We began with a 67-residue minibinder modelled against a Cas5 family CRISPR-associated protein from Clostridium. All structures and binding effects here were computed, and none was measured in a laboratory.

Target: MKFKKIKIISEFAHFKIPYGSKIQSTYEIPPISTVIGIVKNLFYDRNYNLQNVVFGYTFEYKKKTYDIQKIYKDINLTEKALRERYNSDGYWISDVCKIEYLYKPILTIYIDIDKKFTIKEPLNLGKTDCLAKIVEIKDIEIEEKRSVATNQYTSINIGEGVIKRIACDTLYNLNKGIYDINTLLVRENSIFNSKWTISDENKGVFLWQKKEGSLYEF

Starting design: SEEKMLKDQEEVIRFYENFNLTFEDVIFLFEKIKKKYKKKNQKEYLYDIIAKYGQYPLYGLVDEVFS

This is the structural model for those sequences.
Amino acid sequence: MKFKKIKIISEFAHFKIPYGSKIQSTYEIPPISTVIGIVKNLFYDRNYNLQNVVFGYTFEYKKKTYDIQKIYKDINLTEKALRERYNSDGYWISDVCKIEYLYKPILTIYIDIDKKFTIKEPLNLGKTDCLAKIVEIKDIEIEEKRSVATNQYTSINIGEGVIKRIACDTLYNLNKGIYDINTLLVRENSIFNSKWTISDENKGVFLWQKKEGSLYEF
Amino acid sequence: SEEKMLKDQEEVIRFYENFNLTFEDVIFLFEKIKKKYKKKNQKEYLYDIIAKYGQYPLYGLVDEVFS
């Protein structure tokens, strides 16, 4: 099966976990919404609507690290609206923040797209200061062949890793009464037996199918 | 005005980037801007700002607000 391979590198990545504290934590593997958003950005489609695609991705980094940042803010529309919503100064207010970063990330995206795309700069891995670049784009084969896969999200029925709720841009979660908006339950596996093999690397990859606003295991 | 709307939209996205907001908070803020300005092209402007600041998970929230 023919796929586009898109390899992306940066000095740092930060895949924000959306909740309040003095620590801004990162997902250790980019959520599906980030990967889909990157692909949408590469095609410069105003609708940003990818339909009927099969995709997977691999991710690695050297280490998790931290930075300490002082965050300044003035009272503005956003802060005023949030104060009124929560009737308080709120959990989001902090003038010193510890931010998690992933050092020397490598993101490789595999997607069954038969279209040319224009690289639109800038490209980021999570935050504005996490500038990234594409270092490889090529056609590759992915075949139905069992092989070892590492450090990927899968459907919850595969492997024995920790279940996590990650950001996902599927409408399915909203329409089924799921309380956490635009998220999906996945399993984070350090190692698993994949149904799919990247032919030129002899490595496993988990494939998602995005079809009519929903996500499925392919 | 359009200029003021763009400033408010950018402010929300930058606030999300720099502070710990939930997705429900972002939807609330996008809904508030949508109601305030009544512009037809708000969705496209939000997409451009999200792309500018690399806040790609917010695309789905824009789709929810303007569905």
């Amino acid at each position: 099966m023919k796929f586009k391979k898109i390899k992306i590198i940066s000095e740092f990545a930060h895949f924000k976990i959306p909740y309040g504290s003095k620590i801004q934590s990162t997902y250790e593997i980019p959520p599906i919404s980030t990967v889909i958003g990157i692909v949408k950005n590469l095609f410069y489609d105003r609708n940003y609507n990818l339909q009927n695609v099969v995709f997977g991705y691999t991710f690695e980094y050297k280490k998790k690290t931290y930075d300490i940042q002082k965050i300044y803010k003035d009272i503005n529309l956003t802060e005023k609206a949030l104060r009124e919503r929560y009737n308080s100064d709120g959990y989001w207010i902090s003038d010193v923040c510890k931010i998690e970063y992933l050092y020397k990330p490598i993101l490789t995206i595999y997607i069954d797209i038969d279209k040319k795309f224009t690289i639109k700069e800038p490209l980021n891995l999570g935050k504005t200061d996490c500038l990234a670049k594409i270092v490889e784009i090529k056609d590759i084969e992915i075949e139905e062949k069992r092989s070892v896969a590492t450090n990927q999200y899968t459907s919850i029925n595969i492997g024995e890793g920790v279940i996590k709720r990650i950001a996902c841009d599927t409408l399915y979660n909203l329409n089924k009464g799921i309380y956490d908006i635009n998220t999906l339950l996945v399993r984070e596996n350090s190692i698993f037996n994949s149904k799919w093999t990247i032919s030129d690397e002899n490595k496993g990859v988990f494939l998602w199918q995005k079809k009519e606003g929903s996500l499925y295991e392919f | 005005s359009e200029e003021k709307m763009l400033k408010d939209q950018e402010e929300v996205i930058r606030f999300y980037e720099n502070f710990n907001l939930t997705f429900e908070d972002v939807i609330f803020l996008f809904e508030k801007i949508k109601k305030k300005y009544k512009k037809k092209n708000q969705k496209e402007y939000l997409y451009d700002i999200i792309a500018k600041y690399g806040q790609y998970p917010l695309y789905g929230l824009v789709d929810e607000v303007f569905s």

The binder had four helices. Its first two, through F15, D25, F28 and L29, lay against the target's helix spanning L77 to Y86. The end of helix 1 reached the target's K16, K127 and T128, while Y56 and Y59 in helix 4 rested near the target's G37. This design was our first baseline. Throughout, changed residues belong to the binder and their contact partners to the target.

## Design 1

Together, F28L, D48P and Y53I made predicted binding much weaker. F28 had rested on A81 and R85, D48 had grazed Y48, and Y53's backbone had hydrogen-bonded to T128. No reliable pose emerged. Proline may have disrupted helix 3, but no change was tested alone.

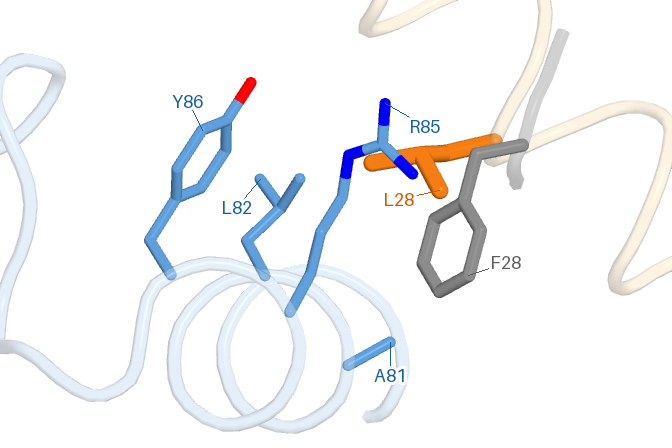
F28L, overlaid on the earlier pose near A81, L82, R85 and Y86, with the old side chain gray, the new one orange and target residues blue. Each close-up shows one of several predicted models, with close polar atoms joined by dashes; the description keeps to bonds found in a majority of the models.

## Design 2

With Y59L, predicted binding was weaker. Tyrosine had packed against G37 and Y48 and hydrogen-bonded to N41, whereas leucine only brushed G37. The site probably needed the ring's reach and its hydroxyl.

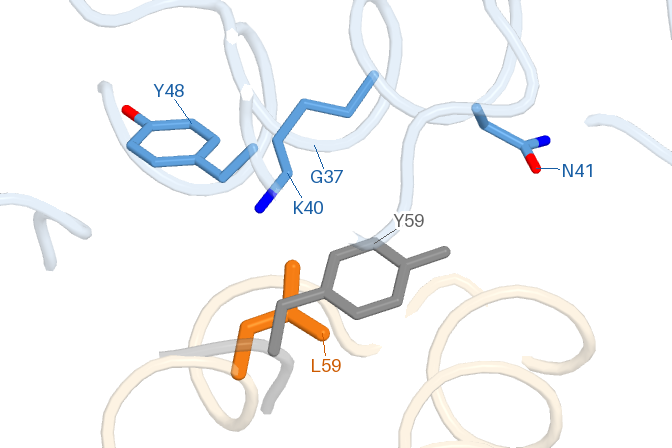
Y59L beside the target's G37, K40, N41 and Y48.

## Design 3

T22S left predicted binding about the same. Loop residue T22 had lightly touched P18, Y86 and Y91. Serine formed hydrogen bonds with Y91, but these brought no clear benefit, and we kept the baseline.

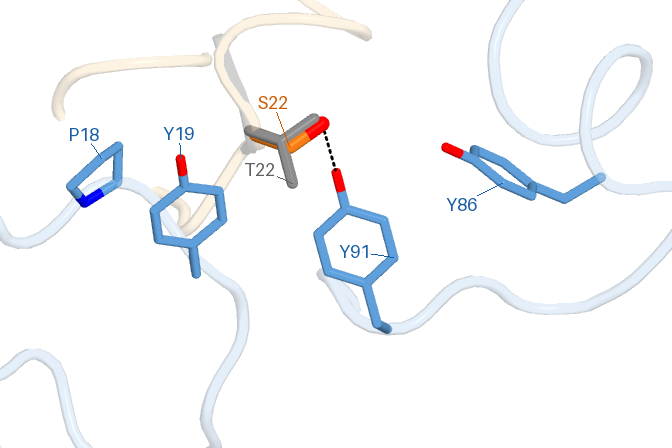
T22S among the target's P18, Y19, Y86 and Y91.

## Design 4

P57D gave stronger predicted binding and became the baseline. Both residues packed against S33, so the direct contact did not explain the gain. Elsewhere, the binder's K32 gained a salt bridge to E84 while some packing was lost. Replacing proline may have let helix 4 settle differently.

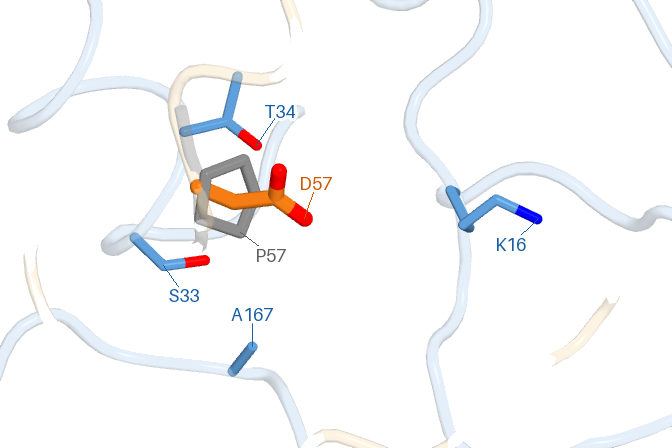
P57D with the target's K16, S33, T34 and A167.

## Design 5

Predicted binding became much weaker with D25E and L61R. D25, in helix 2, had packed against L82, formed a salt bridge with R85 and hydrogen-bonded to Y86; L61 had no consistent partner. The variant could not be placed confidently. Glutamate may have been too long for that site, though the arginine could also have been responsible.

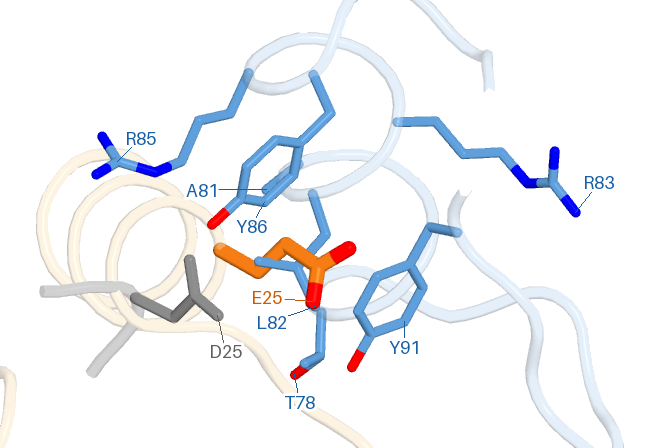
D25E, overlaid on the earlier pose near the target's L82, R85, Y86 and Y91.

## Design 6

Combining N18H, A51E and D63M led to much weaker predicted binding. N18 had contacted Q24 and I71, A51 had sat lightly against N41 and R46, and D63 had paired with the oppositely charged K40. Without a dependable pose, we could not tell which change mattered.

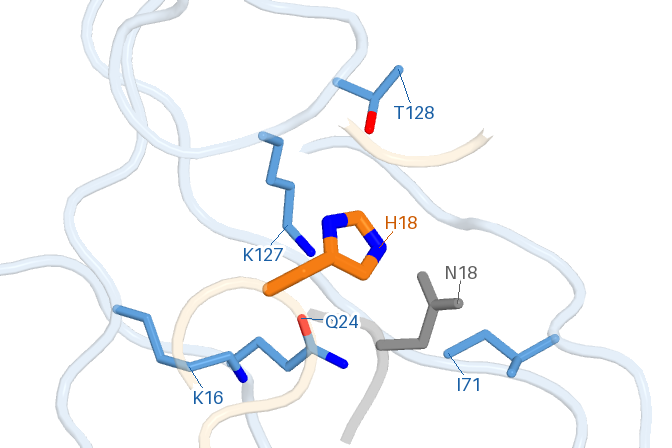
N18H, overlaid on the earlier pose near the target's Q24, I71 and K127.

## Design 7

N18K made little difference to predicted binding and was not kept. Lysine lost the packing against I71 but preserved the hydrogen bond to Q24. That bond came from the binder's backbone, which may explain the tolerance.

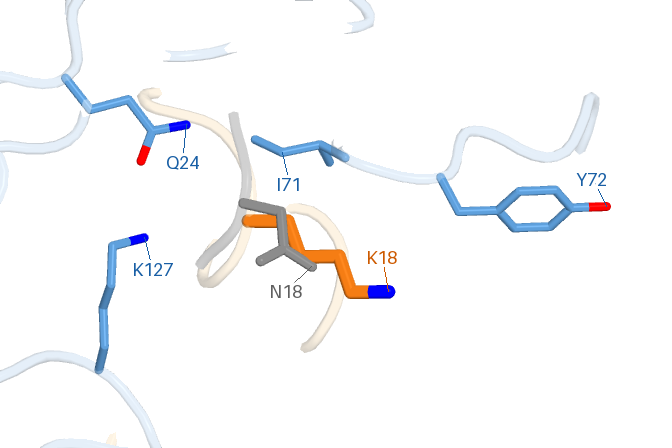
N18K beside the target's Q24, I71, Y72 and K127.

## Design 8

For D8E, Y16D and Y47R, predicted binding was much weaker. D8 had touched L77, Y16 had lain against K16, and Y47 against R46 and N47. No convincing pose remained. Losing the aromatic rings was a plausible cause, as was placing arginine beside the positive R46.

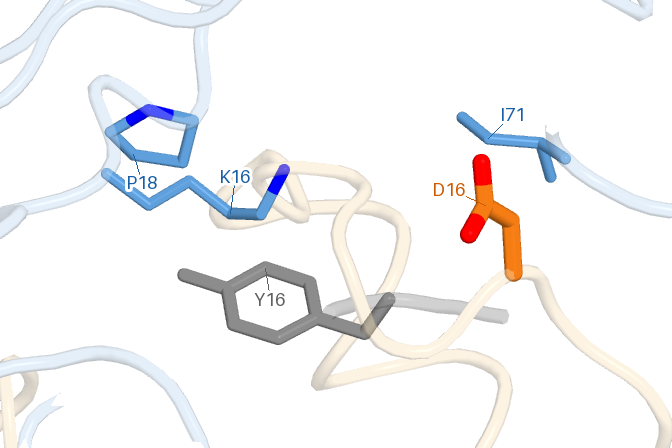
Y16D, overlaid on the earlier pose near the target's K16, P18 and I71.

## Design 9

E17D with E64K made predicted binding stronger, giving a new baseline. At the end of helix 1, aspartate kept glutamate's hydrogen bonds to K127 and T128, and added packing on T128 and a salt bridge to K16. The shorter side chain seemed to position its charge better. In helix 4, E64 had touched L174, while K64 lay against L171 and I181. Either change could have helped.

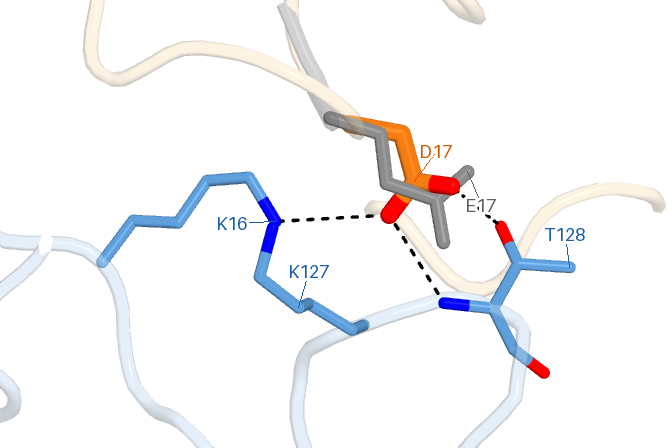
E17D among the target's K16, K127 and T128.

## Design 10

L21H, Q55S and K64R together yielded weaker predicted binding. Residue 21 moved from Y91 toward K16, P18 and Y19, and residue 64 exchanged I181 for Y179. Serine lost Q55's hydrogen bonds to K16 and the G126 backbone, perhaps because it was too short. The salt bridge from the binder's D17 also disappeared, so several causes were possible.

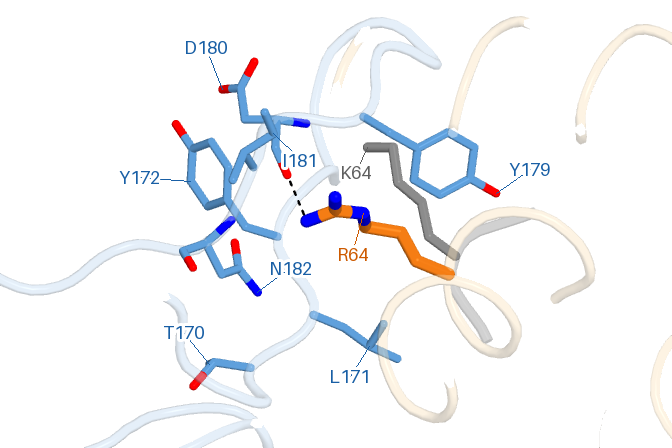
K64R near the target's L171, Y179 and I181.

## Design 11

Predicted binding was stronger with D8E, F19N and A51S, and all were carried into the baseline. E8 still touched L77. Loop residue 19 gave up its packing on I71 and W92, keeping only faint contacts. In helix 3, serine's hydroxyl hydrogen-bonded to N41, which alanine had only grazed. That bond was an appealing explanation, but it was not tested separately.

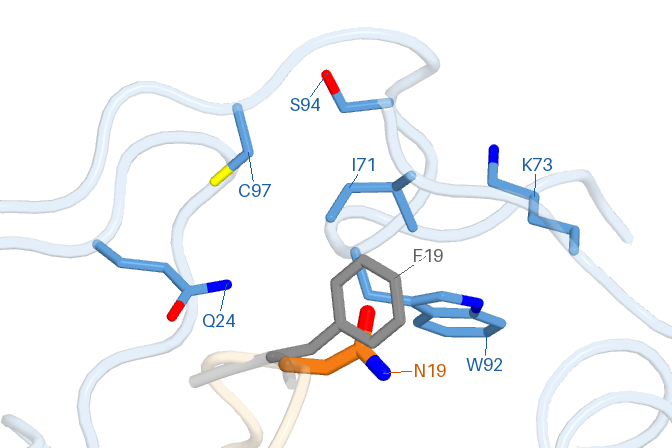
F19N near the target's Q24, I71, K73 and W92.

## Design 12

After E11I and K64Y, predicted binding was essentially unchanged, so the baseline stayed. Isoleucine lost E11's hydrogen bonds to L77 and T78, and tyrosine packed on Y179 in place of L171 and I181. The binder shifted, and new hydrogen bonds from its N19 to K16 and Y72 may have compensated.

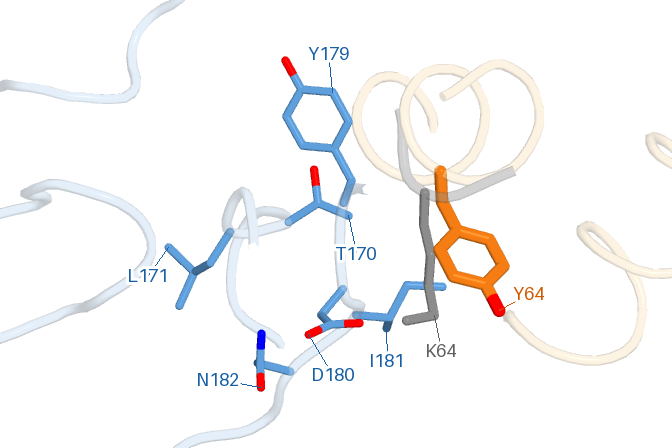
K64Y near the target's L171, Y179 and I181.

## Design 13

F23D, Y47R and D63N left predicted binding much weaker, with no trustworthy pose. F23 had nestled against P18, A167 and N182, Y47 against K40 and R46, and D63 against L171. A charge probably suited F23's largely nonpolar site poorly. Y47R had now appeared in two much weaker designs, though never alone.

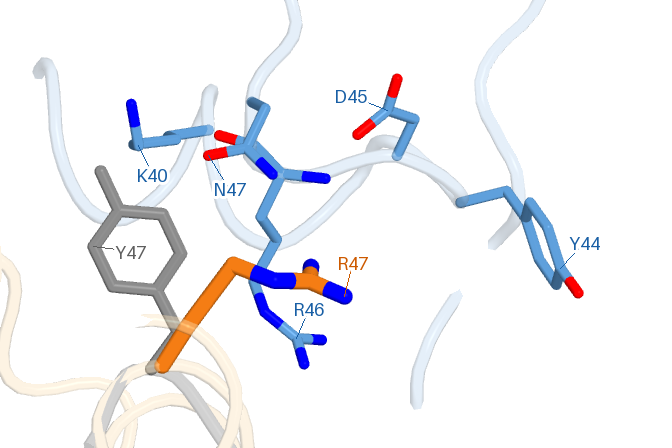
Y47R, overlaid on the earlier pose near the target's K40, R46 and N47.

## Design 14

The combination of F28N, D48H and L61F had weaker predicted binding. Residue 28 lost its packing on A81 and R85, residue 48 lost its salt bridge to R46, and residue 61 moved from N182 to T170. The pose shifted, also costing the binder's E11 its bonds to T78. Any of these losses could have contributed.

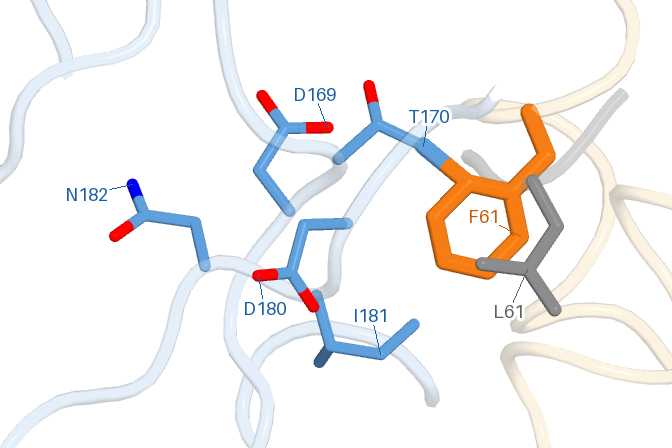
L61F near the target's T170, I181 and N182.

## Design 15

Y56W alone made predicted binding much weaker. Tryptophan kept tyrosine's contacts with G37, I38, N41, L123 and N124, and even added T34 and further hydrogen bonding to N124. Only some packing by the binder's D17 and K64 was lost, so the contacts did not account for the drop. The larger ring may have strained a snug site.

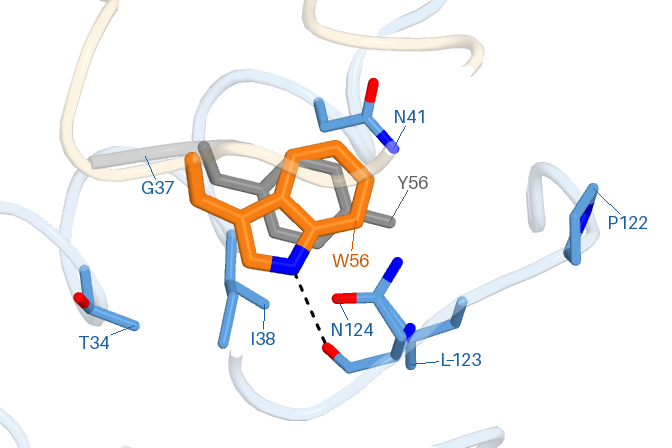
Y56W among the target's T34, G37, I38, N41, L123 and N124.

## Design 16

Predicted binding held about level with N20Q, which was not adopted. Asparagine had contacted S21, Q24 and the I23 backbone; the longer glutamine instead reached I71, Y72 and W92. This loop position apparently traded one set of partners for a comparable one.

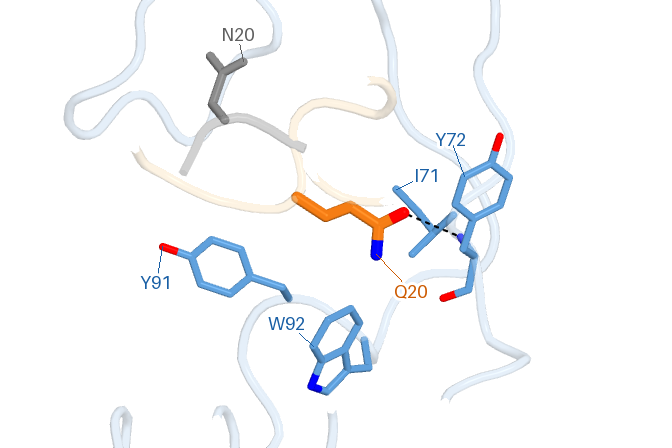
N20Q near the target's I71, Y72, Y91 and W92, with the old binder overlaid on the new pose.

## Design 17

D17E, a return to the original residue, gave weaker predicted binding. Glutamate retained the hydrogen bonds to K127 and T128 but lost the K16 salt bridge and the packing on T128. This isolated position 17 and suggested that side-chain length mattered even with the charge unchanged.

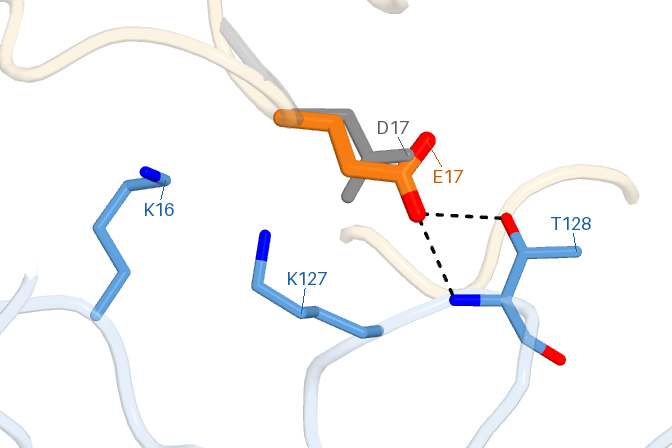
D17E among the target's K16, K127 and T128.

## What the predictions favored

Design 11 was the best overall, carrying D8E, E17D, F19N, A51S, P57D and E64K. Its modelled interface was confident, and its predicted binding was much stronger than at the start.

Final design: SEEKMLKEQEEVIRFYDNNNLTFEDVIFLFEKIKKKYKKKNQKEYLYDIISKYGQYDLYGLVDKVFS

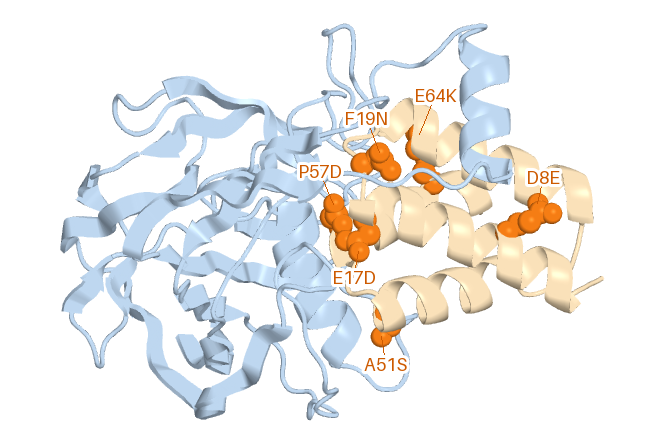
The final complex, with the target pale blue, the binder pale orange and side chains that differ from the start as orange spheres.

The clearest preferences came from single changes. The predictions favored aspartate at binder position 17, by the target's K16 and T128, and aspartate over proline at 57. They favored tyrosine at both 56 and 59, against the target's helix bearing G37 and N41.

Support elsewhere came from grouped changes and was less certain. The favored designs kept F23 on the target's P18 and A167, F28 on A81 and R85, and the short acid D25 by R85 and Y86. They also kept Y47 and D48 by the target's R46 and Q55 by K16, and gained a small hydroxyl at 51 for N41. Binder positions 18, 20 and 22 each tolerated a polar substitute.

The predictions argued against lengthening the acid at 17, enlarging the ring at 56 or removing it at 59, and more tentatively against charges at 23 and 47. Extra contacts alone did not ensure stronger predicted binding; this target appeared to want side chains of the right size as well as the right chemistry.